A minibinder against a large polyvalent protein associated domain

The surface this binder covers belongs to a large polyvalent protein associated domain-containing protein. At its centre, a tyrosine-rich strand and loop lie beside a short helix that presents a methionine and another tyrosine. Aspartates and exposed backbone groups line the edges, and on one flank a further loop leads to a leucine, a phenylalanine and an arginine.

Target sequence: MSKKVWVYDPQSGGVRIPDKIKPIIRERILSHAKENYSGKYNRIDVRFRSKFCYIDAYIEPYVSPDYDPELFGGKSREERTEELRKFPTHLCRLRYFGDDNKWTMTYYSYGQMNYEPCYFDNGTWHGTPEEAFDSSSMYLDG

The binder is a 63-residue helical miniprotein that meets this surface with its first two helices.

Starting sequence: MRRLTKSQRILISEAEYAIAKARRSASIGEKIEQIRWLAHLMRKNGVPQHADETLQQLREILS

Co-folded model of the target and the binder:
């Protein structure tokens, strides 16, 4: 199915995030992570661009027990681990609609290597930045 | 009928997509490690049978 008729698309629209709320939203996200996910990440990055807020995590990377250096040009497990530490794990992207507690979200799909539309855990299309963090936190379990 | 959480459904779908892409990828090392990571996350998130199935599919690709 290559085309759909959309009556309502929660993944469209939105408004620019005012500069004055950016530190407030960042602090809400960082405080939420500290309170609920301590020990599961090294750093949380929050970035803002126009209507979007991006949440990334730097974590201790997963390198499997069966890691094969020959598939990576001879890189040792230690070299691979250090290389991976330099890149963030993408969690989610939020879209702003003028209300600090009413955002839509996408999660980062590693299977598709792209942000994908997502509803919140309670089944609604809008939620808070804390709820968006929770919805993409499965990537912090490992 | 067991209900899956949203996070469980996402991880399962991502692993299925990653398996399909690995069958066609020239960059096999990165795909193998991605699939192993997703299976690891599945186990941590309460779907160990799906993790085992994913790793079995990976073994079939590599055989």
């Amino acid at each position: 199915m290559s085309k759909k008729v959309w009556v309502y698309d929660p993944q469209s629209g939105g408004v620019r995030i005012p500069d004055k709320i950016k530190p407030i939203i960042r602090e809400r996200i960082l405080s939420h992570a500290k309170e609920n996910y301590s020990g599961k990440y090294n750093r949380i990055d929050v970035r803002f661009r126009s209507k979007f807020c991006y949440i990334d995590a730097y974590i201790e990377p997963y390198v499997s027990p069966d890691y094969d250096p020959e598939l990576f040009g001879g890189k040792s497990r230690e070299e691979r681990t250090e290389e991976l530490r330099k890149f963030p794990t993408h969690l989610c992207r939020l879209r702003y609609f003028g209300d600090d507690n009413k955002w839509t979200m996408t999660y980062y799909s590693y299977g598709q290597m792209n942000y994908e539309p997502c509803y919140f855990d309670n089944g609604t299309w809008h939620g808070t930045p804390e709820e968006a963090f929770d919805s993409s936190s499965m990537y912090l379990d490992g | 009928m067991r209900r899956l959480t949203k996070s469980q459904r996402i991880l399962i779908s991502e692993a299925e997509y990653a398996i399909a892409k690995a069958r066609r990828s020239a960059s096999i090392g990165e795909k193998i490690e991605q699939i192993r990571w997703l299976a690891h996350l599945m186990r941590k998130n309460g779907v160990p049978q799906h993790a085992d199935e994913t790793l079995q599919q990976l073994r079939e690709i590599l055989s």

All the structures and binding effects described here come from computational prediction, and none from an experiment. Each candidate is built on the best design so far, the working design, and compared with it.

The first candidate swaps glutamate 14 to glutamine in helix 1, which in the model appears to improve binding to the target. The glutamate hydrogen bonds to the target's Ser109, Tyr139 and the backbone of Tyr110. Glutamine gives up the bond to Ser109, keeps the others, and also engages the backbone of target Gly111. An amide can donate hydrogen bonds as well as accept them, which probably suits this loop better than a partly buried charge. This becomes the working design.

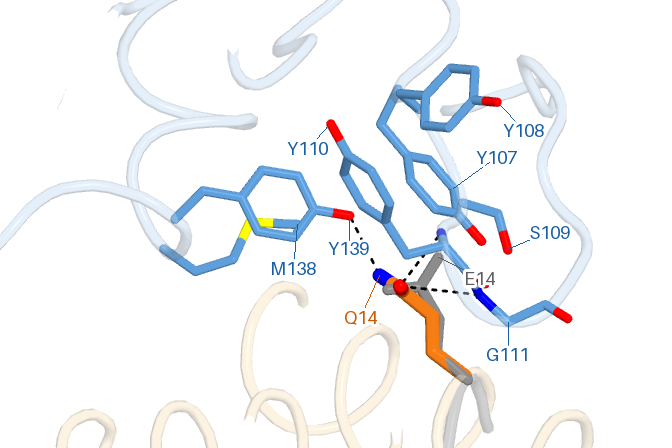
Glutamate 14 to glutamine, with the old side chain in gray, the new one in orange, and target residues including Ser109, Tyr110, Gly111 and Tyr139 in blue. The close-ups each come from a single predicted structure, whose polar contacts are dashed; some don't hold up in repeat predictions, and the text doesn't count them.

Adding serine 7 to arginine together with glutamine 49 to aspartate is predicted to make binding tighter. In helix 1, Ser7 only rests against target Met138. Arginine keeps that contact, hydrogen bonds to the target's Ser137 and Asp134 backbone, and forms a salt bridge with its Asp141. Binder position 49, in helix 3, has no lasting contact either way. A positive charge suits this acidic edge, but the credit belongs to the pair, and both swaps are carried forward.

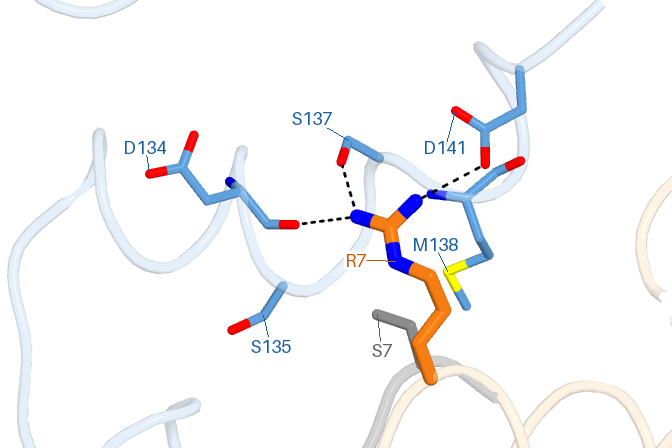
Serine 7 to arginine, beside target Asp134, Ser137, Met138 and Asp141.

If tryptophan 37 to leucine and histidine 40 to threonine are engineered into helix 2, the target is expected to find the binder a far looser partner. Trp37 lies against the target's Tyr62, Thr89, Tyr110 and Tyr139, while His40 touches Tyr62 and bonds to the backbone of target Gly142. Neither replacement holds a contact, presumably because these smaller side chains cannot span the space the rings fill. The working design stands.

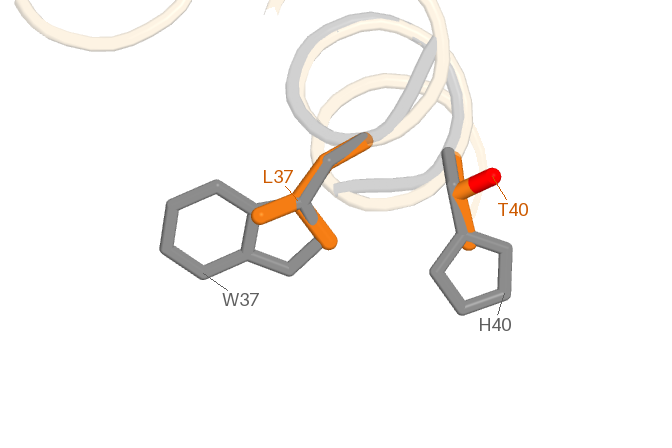
Tryptophan 37 to leucine and histidine 40 to threonine, with the old binder laid onto the new pose and no target residue near enough to draw.

The next candidate combines isoleucine 10 to leucine with glutamine 34 to phenylalanine, and appears to impair predicted binding. Leu10 sits on target Tyr107 and Met138 as isoleucine does. In helix 2, Phe34 lies against target Tyr110 and Met113 but cannot make glutamine's hydrogen bond to the Tyr110 backbone. The ring may fit poorly here, though this pair alone cannot assign the blame. Neither swap is kept.

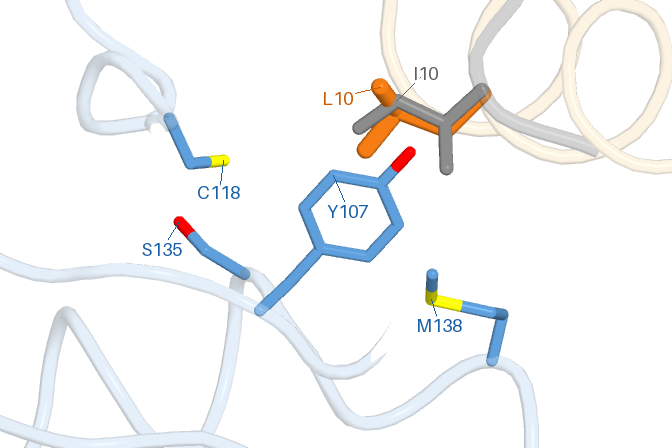
Isoleucine 10 to leucine, with target Tyr107, Cys118, Ser135 and Met138.

Introducing isoleucine 10 to tyrosine with glycine 29 to phenylalanine should, by the prediction, make binding much weaker. Ile10 fits against target Tyr107 and Met138, and Gly29 in helix 2 just grazes target Leu71 and Phe72. With both enlarged, the model cannot place the binder reliably, so there are no new contacts to interpret. Crowding is a reasonable guess, and the candidate is dropped.

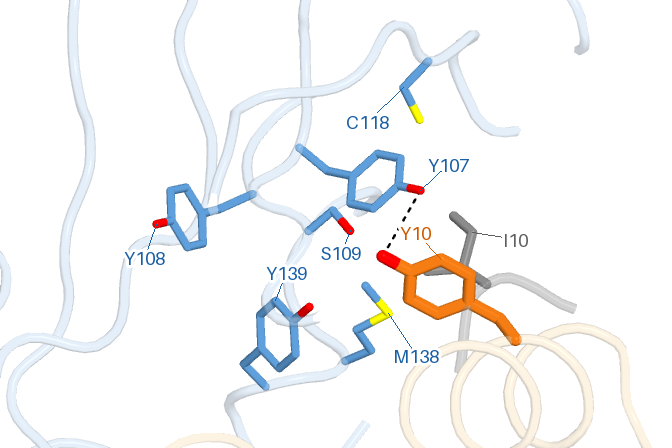
Isoleucine 10 to tyrosine, among target residues including Tyr107, Cys118, Met138 and Tyr139.

With tyrosine 17 to phenylalanine in helix 1, the target is predicted to find the binder a looser partner. Either ring lies on target Gly111 and Gln112, and the binder's Lys21 even gains a hydrogen bond to the Gln112 backbone. The contacts do not explain why losing the hydroxyl costs anything. Tyr17 stays.

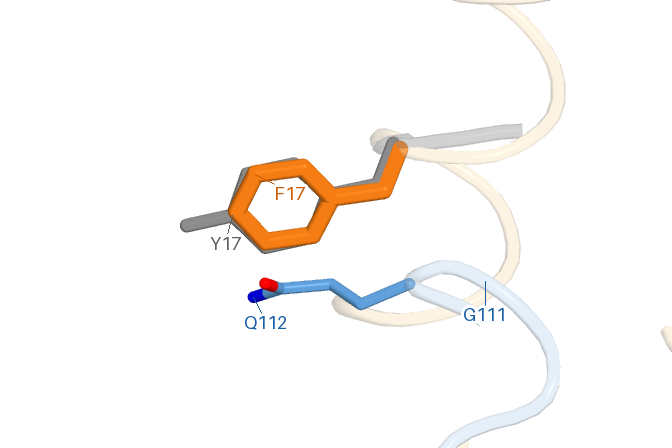
Tyrosine 17 to phenylalanine, next to target Gly111 and Gln112.

Leucine 41 to isoleucine, in helix 2, appears to have no real effect on modelled binding. Both isomers touch target Tyr139, and although a few contacts slip elsewhere, an aliphatic side chain of this size seems to serve wherever it branches. The working design keeps its leucine.

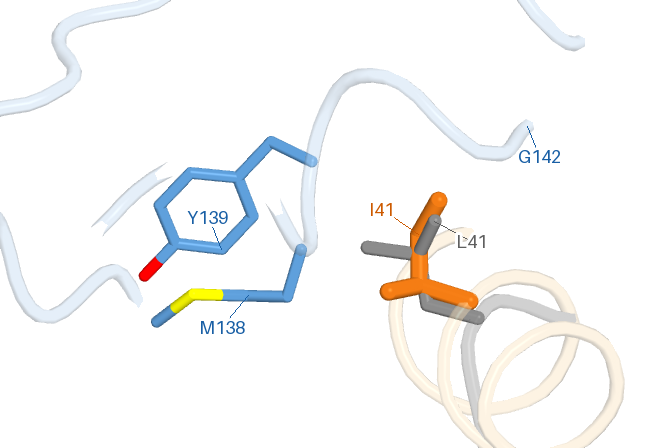
Leucine 41 to isoleucine, with target Met138, Tyr139 and Gly142.

Adding lysine 31 to aspartate to the binder is expected to make binding tighter. Neither side chain at this helix 2 position holds on to the target, so the effect looks indirect. Nearby, the salt bridge to target Arg80 passes from the binder's Glu33 to its Glu30, and Glu33 gains hydrogen bonds to the side chain and backbone of target Ser64. Reversing the charge may help this stretch settle near the arginine. Asp31 joins the working design.

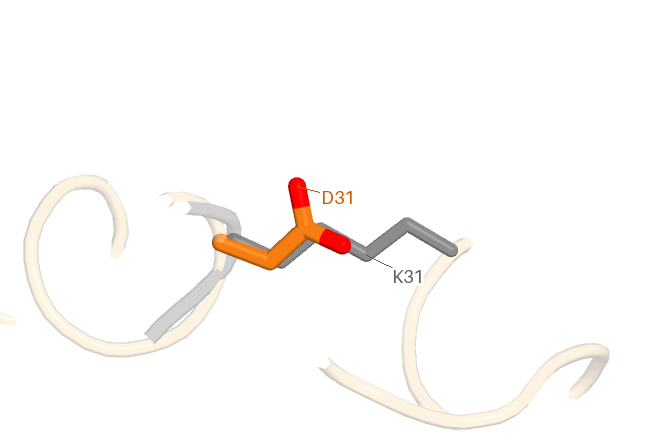
Lysine 31 to aspartate, with no target residue near enough to draw.

If glutamine 14 to glutamate and glutamate 30 to aspartate are built in together, the computed result is a far looser partner. No dependable bound arrangement emerges. One swap removes the amide that bonds to the backbone of target Gly111, and the other shortens the side chain that reaches target Arg80. The starting design docks with Glu14, so that reversal may not be the whole explanation. Both swaps are discarded.

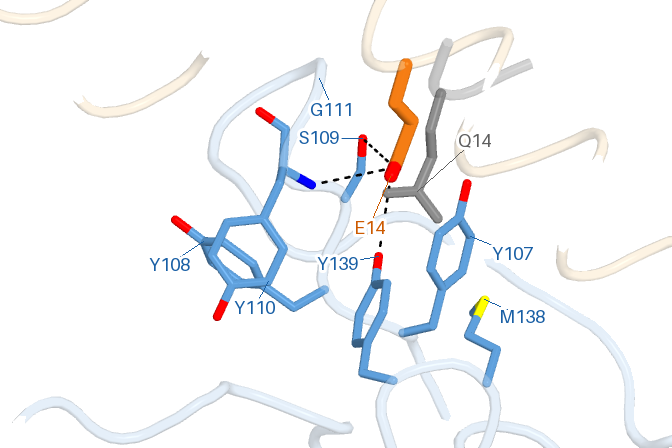
Glutamine 14 to glutamate, among target residues including Ser109, Tyr110, Gly111 and Tyr139.

Alanine 18 to histidine, paired with glycine 29 to phenylalanine, appears in the model to impair binding. The original small residues only skim the target. His18 in helix 1 now bonds to the backbone of target Tyr110, and Phe29 leans on target Leu71. However, the binder's Lys6 loses its hydrogen bond to target Ser135, and Arg7 changes backbone partners, so the added bulk may disturb the seating of helix 1. The pair is not kept. Since Phe29 allows docking here, Tyr10 becomes the likelier culprit in its earlier pairing.

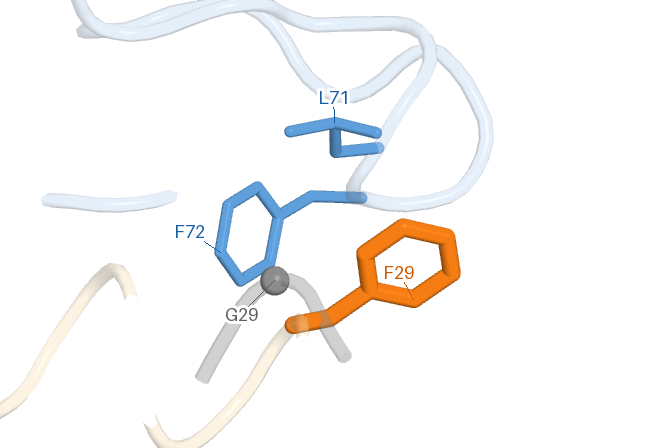
Glycine 29 to phenylalanine, beside target Leu71 and Phe72.

Swapping glutamine 34 to leucine should leave predicted binding about the same. Leucine still rests on target Tyr110 but makes no hydrogen bond to its backbone, and the salt bridge from binder Glu30 to target Arg80 also drops out. Neither seems indispensable, so a missing hydrogen bond alone is unlikely to explain the Phe34 candidate. Gln34 remains.

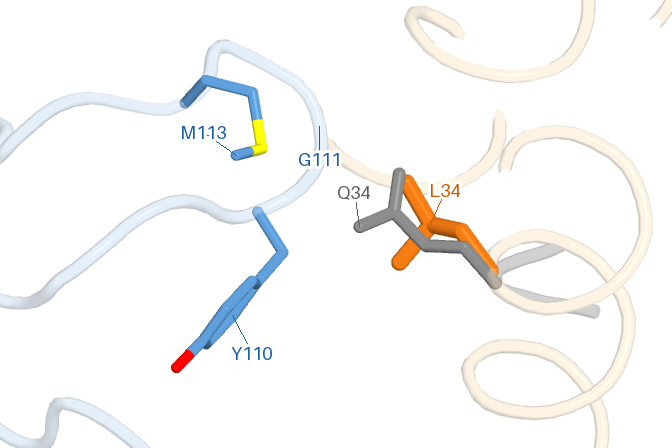
Glutamine 34 to leucine, with target Tyr110, Gly111 and Met113.

With glutamate 33 to threonine and histidine 40 to threonine, the target is expected to find the binder a much looser partner. Glu33 hydrogen bonds to target Ser64 and lies along target Tyr67 and Phe72, whereas Thr33 only brushes the target's Phe72 and Arg80. Thr40 loses histidine's hold on target Tyr62 and scarcely reaches Gly142. The whole binder shifts, probably because helix 2 loses support at both places, and the candidate is set aside.

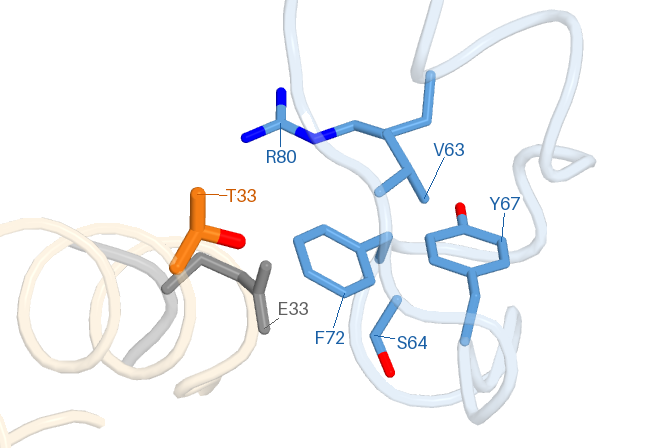
Glutamate 33 to threonine, near target Ser64, Tyr67, Phe72 and Arg80.

Glutamate 33 to leucine, on its own, appears to impair modelled binding severely. The binder no longer has a trustworthy position on the target. Leucine could in principle pack against target Tyr67 and Phe72, but it cannot hydrogen bond to Ser64, which suggests that this site needs glutamate's polar tip as well as its reach. Glu33 is retained.

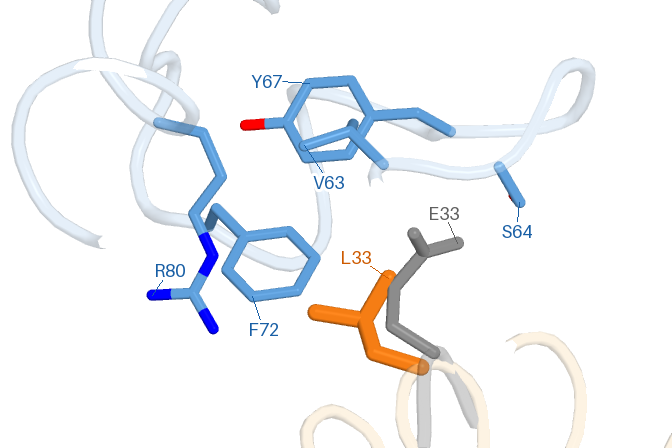
Glutamate 33 to leucine, with the variant laid onto the earlier design's pose near target Ser64, Tyr67, Phe72 and Arg80.

Adding lysine 44 to arginine is predicted to make binding no different. Lys44, late in helix 2, hardly reaches target Asp141, while arginine hydrogen bonds to that residue's backbone. A bond at the rim competes with water and may be worth little. The working design is unchanged.

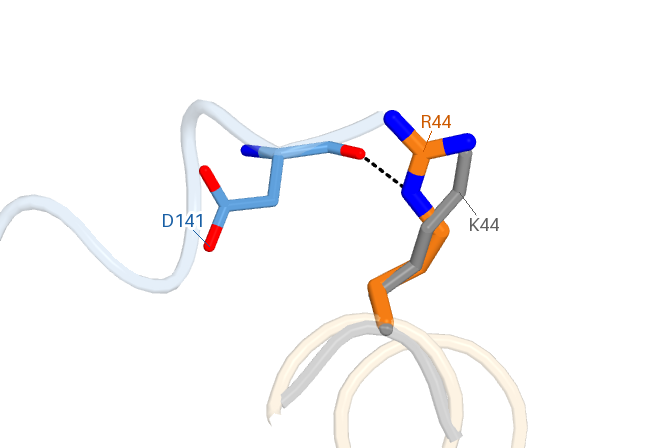
Lysine 44 to arginine, beside target Asp141.

If arginine 7 to threonine is engineered in, the target should find the binder an essentially unchanged partner, according to the model. Threonine keeps the contact with target Met138 but loses the polar links to Asp134, Ser137 and Asp141. That network therefore seems dispensable, and the earlier gain from Arg7 with Asp49 cannot simply be put down to its salt bridge. Arg7 stays in the working design.

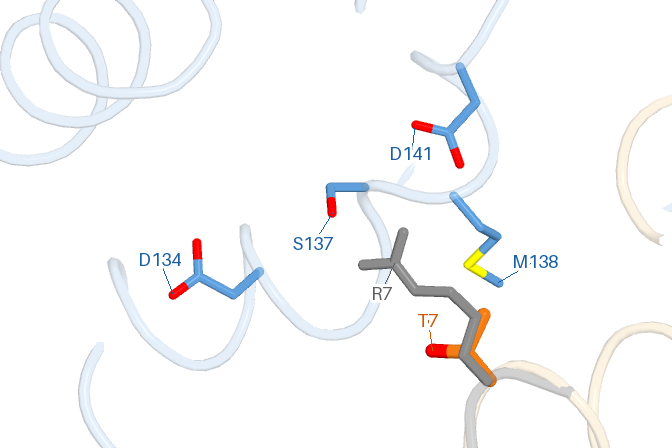
Arginine 7 to threonine, with target Asp134, Ser137, Met138 and Asp141.

Leucine 41 to tyrosine appears to impair computed binding. The ring still meets target Tyr139, and some packing is gained elsewhere, but the binder's His40 and Asn45 lose their hydrogen bonds to target Gly142 and Asp141, respectively. Given that isoleucine is tolerated, I suspect the larger side chain nudges the end of the target chain aside. Leu41 is kept.

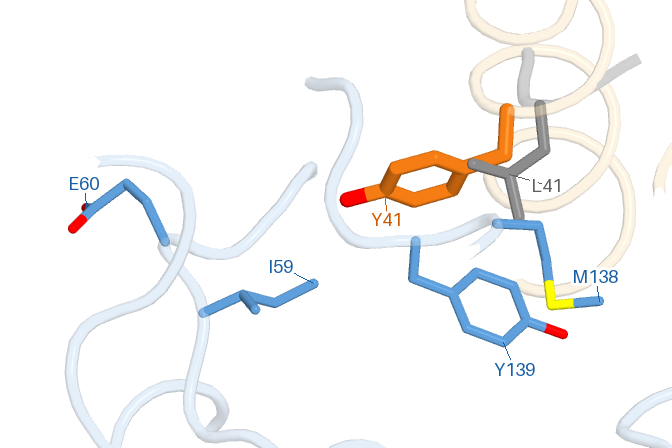
Leucine 41 to tyrosine, with target Ile59, Glu60, Met138 and Tyr139.

Introducing glycine 29 to methionine with glutamate 33 to tyrosine is expected to make binding far weaker. The model finds no convincing placement for this candidate. Both swaps add bulk near target Phe72, and tyrosine is unlikely to reproduce glutamate's bonds to target Ser64. That fits the other replacements of Glu33, although Met29 may contribute. Neither is carried forward.

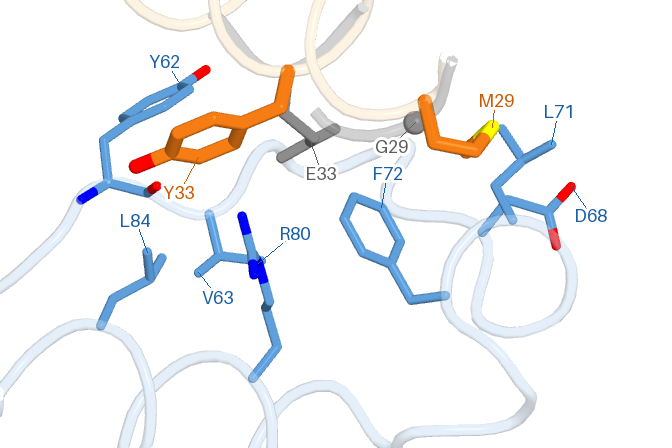
Glutamate 33 to tyrosine and glycine 29 to methionine, with the variant laid onto the earlier design's pose near target Tyr62, Leu71, Phe72 and Arg80.

With isoleucine 32 to tryptophan in helix 2, the binder is predicted to be much the same partner for the target. Isoleucine is barely within reach of target Leu71, and tryptophan settles against it. Meanwhile the binder's Arg36 trades its hydrogen bonds to target Ser64 and Asp66 for a salt bridge with Asp66. These peripheral changes may cancel or simply matter little, and the swap is not adopted.

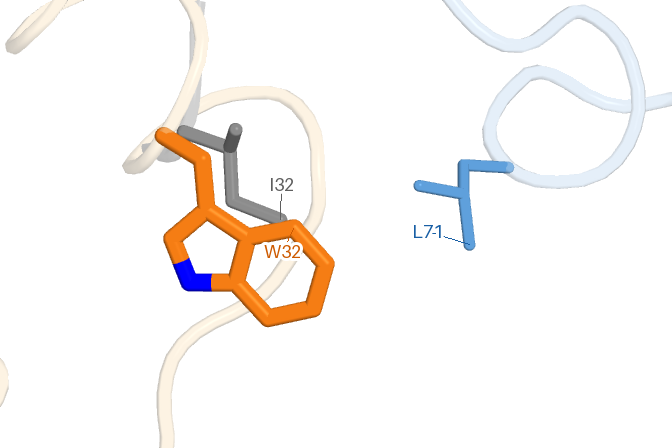
Isoleucine 32 to tryptophan, beside target Leu71.

Isoleucine 10 to leucine, now alone, appears to have no appreciable effect on predicted binding. Leucine keeps the contact with target Tyr107 and adds Met138, while the binder's Gln14 gains packing on target Tyr139 and loses its bond to Gly111. This tolerance points to Phe34 as the liability in the earlier pair, although that candidate lacks Asp31. Ile10 stays.

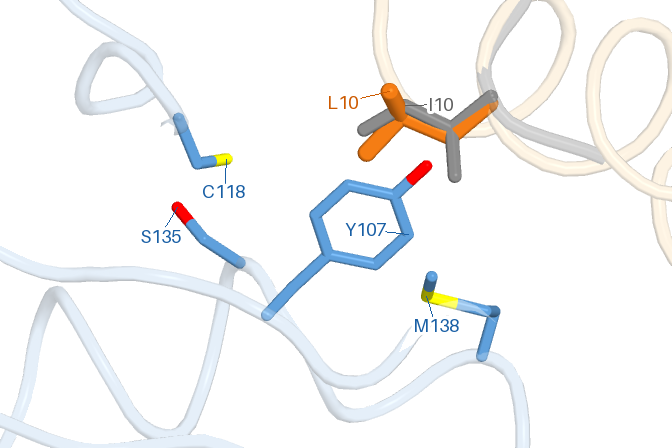
Isoleucine 10 to leucine, near target Tyr107, Cys118, Ser135 and Met138.

The best design overall carries glutamate 14 to glutamine, serine 7 to arginine, glutamine 49 to aspartate and lysine 31 to aspartate. It is predicted to bind far better than the starting design, and its interface is modelled with confidence.

Final sequence: MRRLTKRQRILISQAEYAIAKARRSASIGEDIEQIRWLAHLMRKNGVPDHADETLQQLREILS

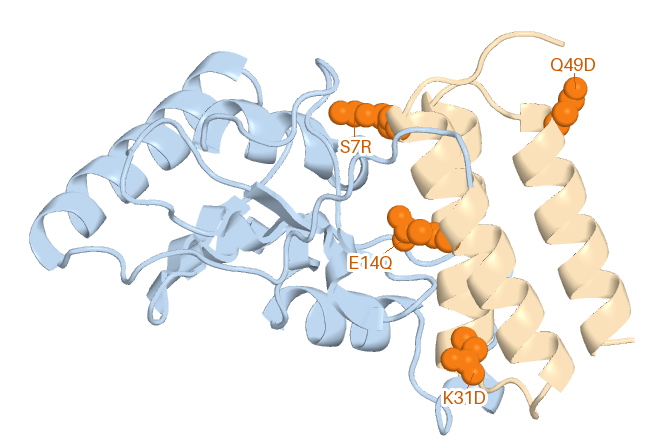
The whole final complex, with the target in pale blue, the binder in pale orange and the side chains that differ from the start as orange spheres.

On binder helix 1, the predictions favor a neutral amide at position 14 against the target's loop at Tyr110 and Gly111, tyrosine over phenylalanine at 17, and isoleucine or leucine at 10 against target Tyr107. Position 7 accepts arginine or threonine. Lys6 pairs with target Asp121 and Leu11 covers target Met138, though no candidate varies either.

On helix 2, they most clearly favor glutamate at 33, reaching target Ser64. They also favor keeping Trp37 and His40 against the target's tyrosines, although that evidence comes from paired swaps. Position 41 suits a medium aliphatic side chain, 34 takes glutamine or leucine, and 31 does better with aspartate than lysine despite having no stable contact of its own.

The changes to avoid, on these predictions, are replacing Glu33, shrinking the aromatic pair at 37 and 40, and putting tyrosine at 41 or, less certainly, an aromatic ring at 10 or 34. Extra contacts at the rim, from positions 32 and 44, bring no predicted gain. This surface seems to reward a well-fitted centre with matched hydrogen bonding more than a larger footprint.